The target is the ribosomal protein S18 acetylase RimI from Hyphomicrobiales: MDHIALTTFREIADTDFDDVADALIEMQAHYRAVCPARDVIIDGLRSRPAGSRILLACENDEIAGFACFSAIYPGPGLTSGFFLKELYVRHNRRGAGLGKRLMTRLAEIARQEGHGRIDWTADADDLRLQHFYEMLGGRALPEKRFFRIAGAKLKELAEM

The starting design is a minibinder of 63 residues: MDAFEEFAAETYYEYIDNPTDEQFLQMRGIYQYFKANQDELGEEGKQELREALLEVVESIEAQ

The site on the target includes a helical stretch bearing L127, R128, L129, H131, F132, M135 and L136, and a loop running from R94 through G95 and A96 to G97. K100, in a helix, and V89, in a strand, complete it. Every structure and binding outcome described here is a computational prediction, not a measurement. Each variant is made from the best design so far, called the baseline.

We begin with P19L, in the loop between the binder's first two helices. P19 has no contacts we can trust, because the starting design cannot be placed reliably on the target. Assessed against the target, P19L shows a predicted gain in affinity and becomes the baseline. The backbone of L19 now makes a hydrogen bond to target R128. Proline restricts the backbone and has no amide hydrogen, so replacing it may let the loop take a shape that supports this bond.

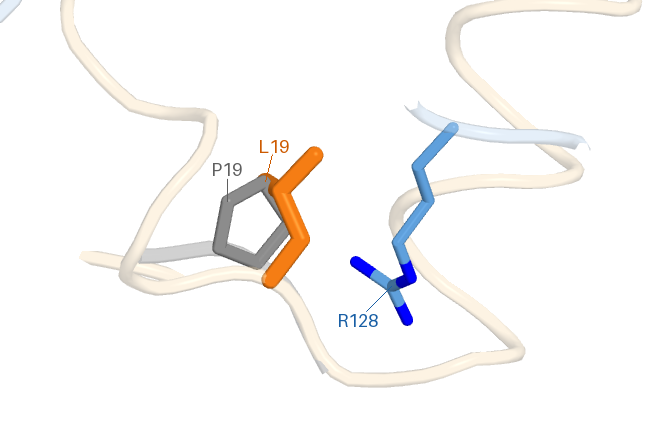
P19L beside target R128, with the old side chain in gray, the new one in orange and the target in blue. Each close-up shows one of several predicted models, with close polar atoms joined by dashes; the discussion ignores those that don't recur across predictions.

F24P+R28M changes the binder's second helix, where F24 rests against target L127, R128 and H131, and R28 touches H131. Once the pair is introduced, the design is predicted to bind far more weakly, and the baseline stays. No reliable placement remains. Losing an aromatic ring and putting proline into a helix could both do harm, but their effect cannot be separated from that of R28M.

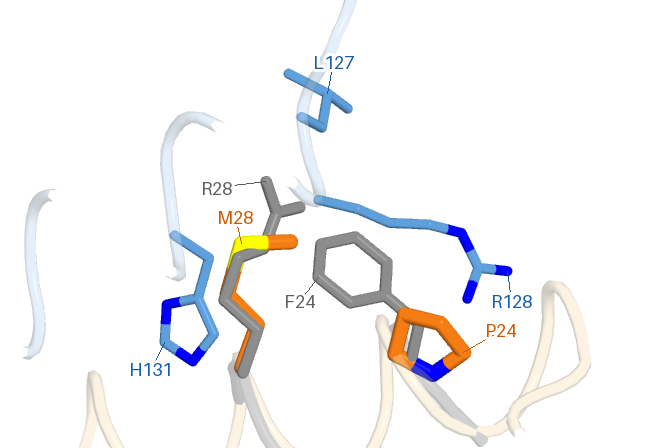
F24P+R28M laid onto the earlier design's pose, with target L127, R128 and H131.

Y13L lies in the binder's first helix. Y13 lies against target K100, F132, M135 and L136, and hydrogen-bonds to the backbone of L136. With Y13L in place, modelled binding is stronger than for the baseline, so the swap is kept. L13 gives up the hydrogen bond and the K100 contact but still meets F132, M135 and L136, while binder D17 comes up against target G95. Leucine probably fits this hydrophobic patch more comfortably. A hydrogen bond is not always worth keeping, since polar groups must shed water to make one.

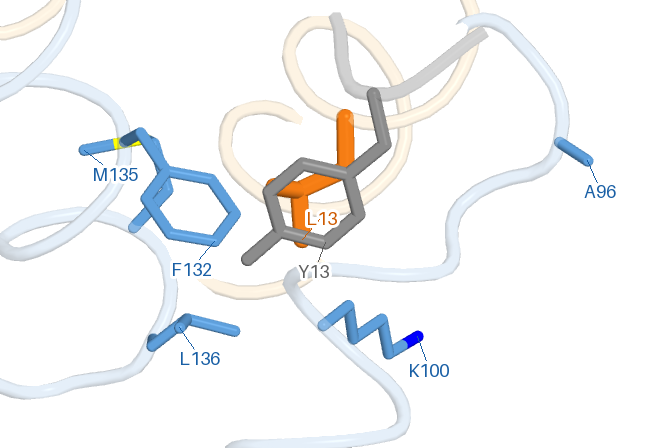
Y13L with target A96, K100, F132, M135 and L136.

A8D+Y31F makes a swap in each of the first two helices. Binder A8 only grazes target M135, while Y31 lies against H131 and M135. This variant shows a large computed loss in affinity and is set aside. Its position on the target becomes uncertain. A charged aspartate next to methionine may be costly, or the Y31 hydroxyl may matter, and the pair does not tell us which.

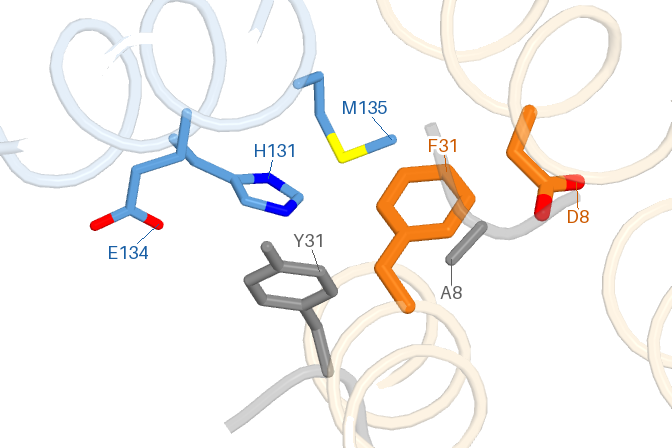
A8D+Y31F with target H131, E134 and M135.

Y12F+R28L also spans those helices. Binder Y12 hydrogen-bonds to the backbone of target R128 and sits against H131, F132 and M135, while R28 in this baseline touches L127 and H131. Once these swaps are made, the design is expected to be a much weaker binder, and neither is kept. It no longer settles into a trustworthy pose. Phenylalanine lacks the hydroxyl that lets a tyrosine side chain hydrogen-bond, which is a plausible cause, although R28L may contribute.

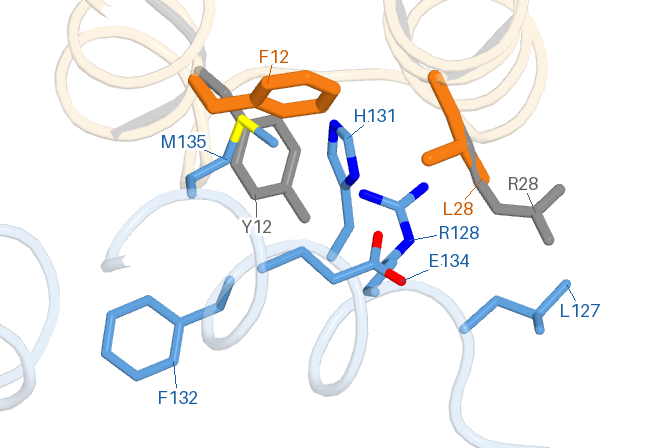
Y12F+R28L laid onto the earlier design's pose, with target L127, R128, H131, F132, E134 and M135.

A8Y returns to the first-helix alanine that just brushes target M135. With A8Y in place, predicted binding is stronger, and the swap joins P19L and Y13L in the baseline. Y8 lies against target H131 and M135 and forms a hydrogen bond with H131. Tyrosine seems to bridge a gap that alanine cannot, offering a broad face to the methionine and a polar partner to the histidine.

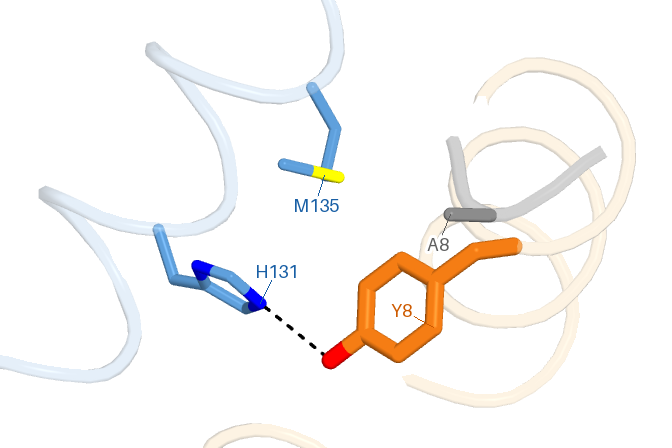
A8Y with target H131 and M135.

E14Y replaces a first-helix glutamate that has no consistent contact with the target. The variant shows essentially no change in predicted affinity, so the baseline keeps E14. Y14 finds no lasting partner either. In this pose, the position is probably too far from the target for its side chain to matter.

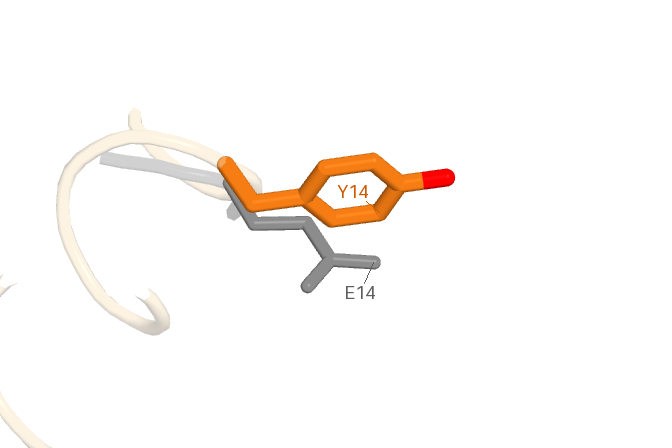
E14Y, with no target residue near enough to be drawn.

Y8I replaces the tyrosine that hydrogen-bonds to target H131 and covers H131 and M135. Once it is introduced, the modelled binder becomes far weaker, and Y8 stays. I8 makes only glancing contact with M135 and loses H131. Being hydrophobic is apparently not enough here: isoleucine is shorter, and its side chain cannot hydrogen-bond.

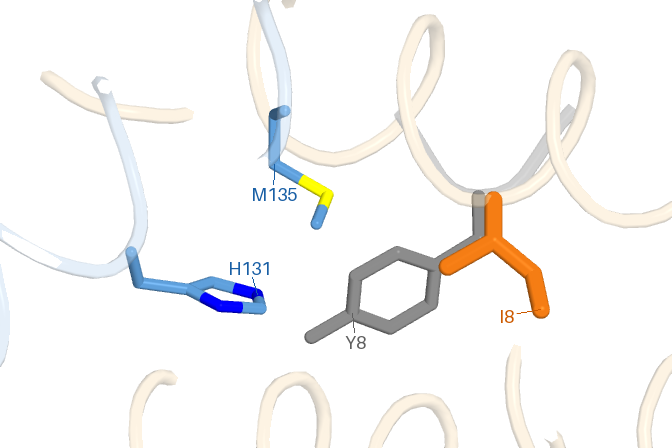
Y8I with target H131 and M135.

Y12M changes the first-helix tyrosine that bonds to the backbone of target R128 and touches H131, F132 and M135. With Y12M in place, computed binding is much weaker than for the baseline, which keeps Y12. M12 still reaches H131 and M135, but the hydrogen bond and the F132 contact are gone. This swap isolates position 12, and suggests that a flexible hydrophobic chain cannot stand in for a rigid ring tipped with a hydroxyl.

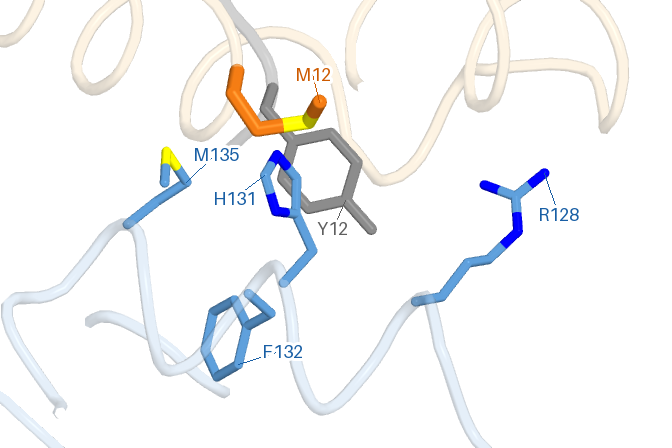
Y12M with target R128, H131, F132 and M135.

F24M alters the second-helix ring that rests on target L127, R128 and H131. The variant shows a predicted loss in affinity and is not carried forward. M24 holds on to L127 and R128 but not H131, and binder I16 picks up a contact with R128. A flat, rigid ring may suit this surface better than a flexible chain, though the missing H131 contact need not be the cause.

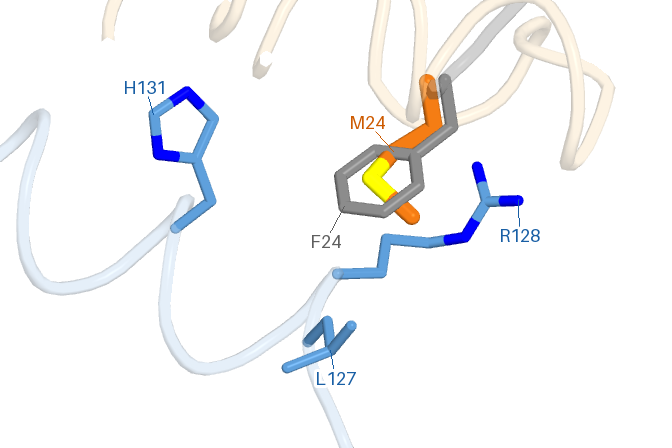
F24M with target L127, R128 and H131.

Y8T puts a small polar residue where tyrosine engages target H131 and M135. Once it is introduced, the design is predicted to bind far less tightly, and the baseline is unchanged. T8 scarcely reaches M135. The effect also spreads, as binder L13 loses target M135 and L136, and binder D17 loses target G95. Threonine's hydroxyl is probably too close to its own backbone to reach H131, and Y8 may help seat the whole helix.

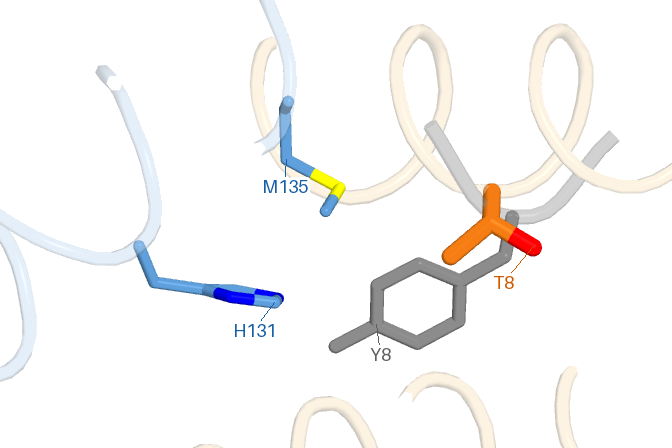
Y8T with target H131 and M135.

L19V revisits the loop residue whose backbone hydrogen-bonds to target R128. With L19V in place, modelled binding is weaker than for the baseline, so L19 remains. V19 makes the same backbone bond, and the contacts do not explain the difference. Valine branches close to the backbone and might favor a different loop shape, but that is conjecture.

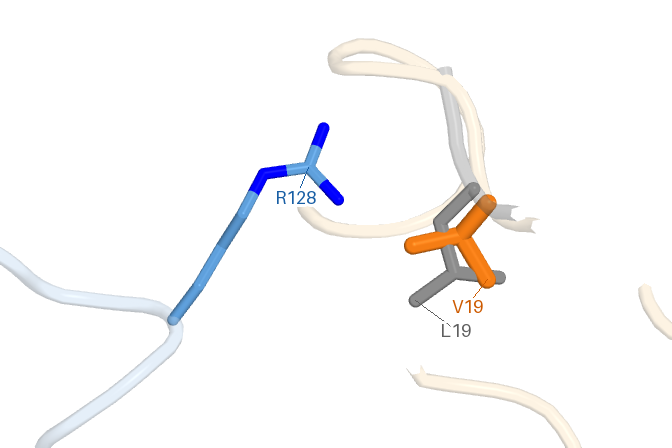
L19V with target R128.

I16Y sits at the end of the first helix, where I16 touches target F132. This variant shows a computed gain in affinity and becomes the baseline. Y16 keeps F132 and also reaches L129. Binder E14 now rests on target A96 and forms backbone-to-backbone hydrogen bonds with A96 and G97, while binder D17 loses its contact with G95. The larger ring probably fills more of the hydrophobic surface and shifts the binder against the target loop. A swap can thus change contacts beyond its own side chain.

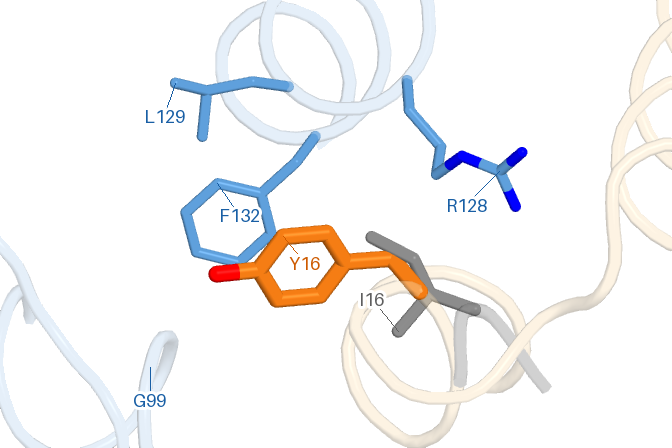
I16Y with target G99, R128, L129 and F132.

Y8N puts an amide in place of the ring that lies on target H131 and M135 and hydrogen-bonds to H131. Once it is introduced, the expected binding becomes far weaker, and the swap is dropped. N8 only skims M135, and binder F24 loses its contact with H131. Asparagine can hydrogen-bond, but like the other small residues tried here it appears to lack tyrosine's reach and surface area.

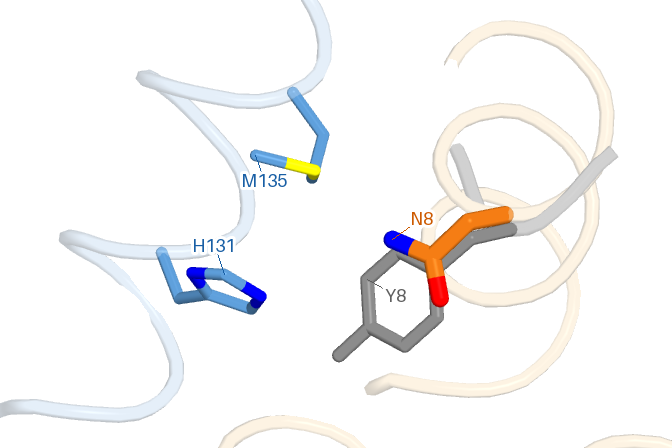
Y8N with target H131 and M135.

E14Y+F24Y changes both of the helices that face the target. E14 now touches target A96 and bonds through its backbone to A96 and G97, while F24 lies on L127, R128 and H131. With the pair in place, predicted binding is stronger than for the baseline, and both swaps are kept. Y14 preserves the backbone bonds and lies along G95, A96 and G97, whereas Y24 touches only R128. Elsewhere, binder E10 gains a salt bridge to target K100, binder R28 gains contact with H131, and binder Y15 loses G95.

Glycines leave the backbone exposed, which can make a good resting place for a ring. E14Y alone made no predicted difference earlier, but it may help now that position 14 lies beside the loop. Since F24Y arrives with it, neither swap can take the credit alone.

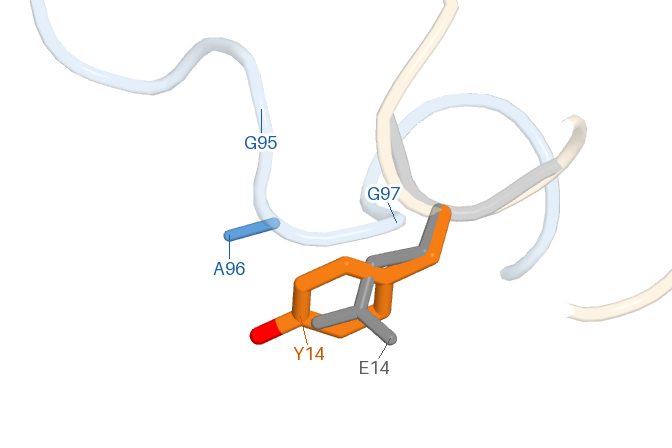
E14Y with target G95, A96 and G97.

Y16F removes the hydroxyl from the binder ring that touches target L129 and F132. The variant shows about the same predicted affinity, so the baseline keeps Y16. F16 retains those contacts, which suggests that the ring does most of the work. The salt bridge from binder E10 to target K100 disappears without evident cost, so it is probably not essential.

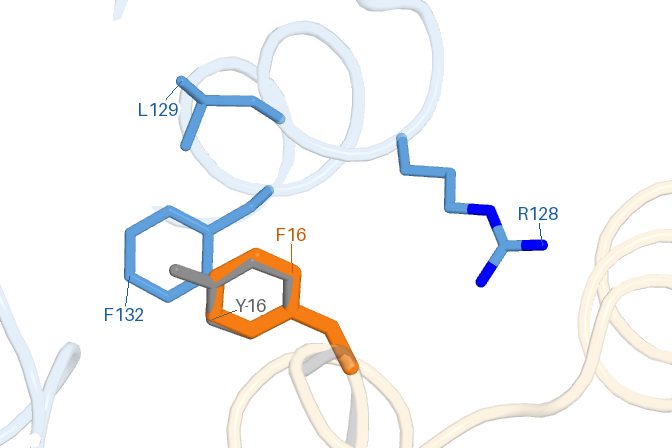
Y16F with target R128, L129 and F132.

The best design overall carries A8Y+Y13L+E14Y+I16Y+P19L+F24Y. It is predicted to bind far better than the start, and its interface is modelled with confidence.

Its sequence is: MDAFEEFYAETYLYYYDNLTDEQYLQMRGIYQYFKANQDELGEEGKQELREALLEVVESIEAQ

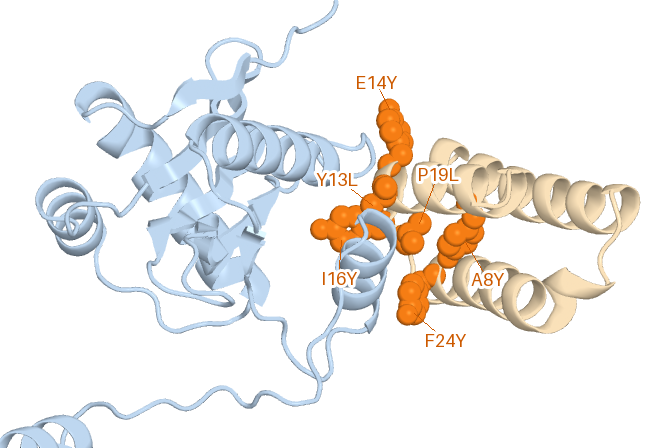
The whole final complex, with the target in pale blue, the binder in pale orange and the side chains that differ from the start as orange spheres.

Against this target, the predictions favor a first helix that lays aromatic and hydrophobic side chains across target L129, H131, F132, M135 and L136. Binder positions 8 and 12 both favor tyrosine, which combines packing with a hydrogen bond, to H131 from position 8 and to the R128 backbone from position 12. Position 13 does better with leucine than tyrosine, and position 16 favors an aromatic ring, with or without a hydroxyl.

Around that core, the favored design meets the target's R94 to G97 loop through binder Y14, D17 and N18. It holds target R128 with the backbone of L19, a salt bridge from D21 and an aromatic residue at position 24. Binder R28 and Y31 add cover over H131, though neither was changed alone.

The predictions argue against small or aliphatic residues at position 8, methionine at 12 or 24, and proline or valine at 19. They also disfavor F24P+R28M, A8D+Y31F and Y12F+R28L, each of which can be judged only as a pair.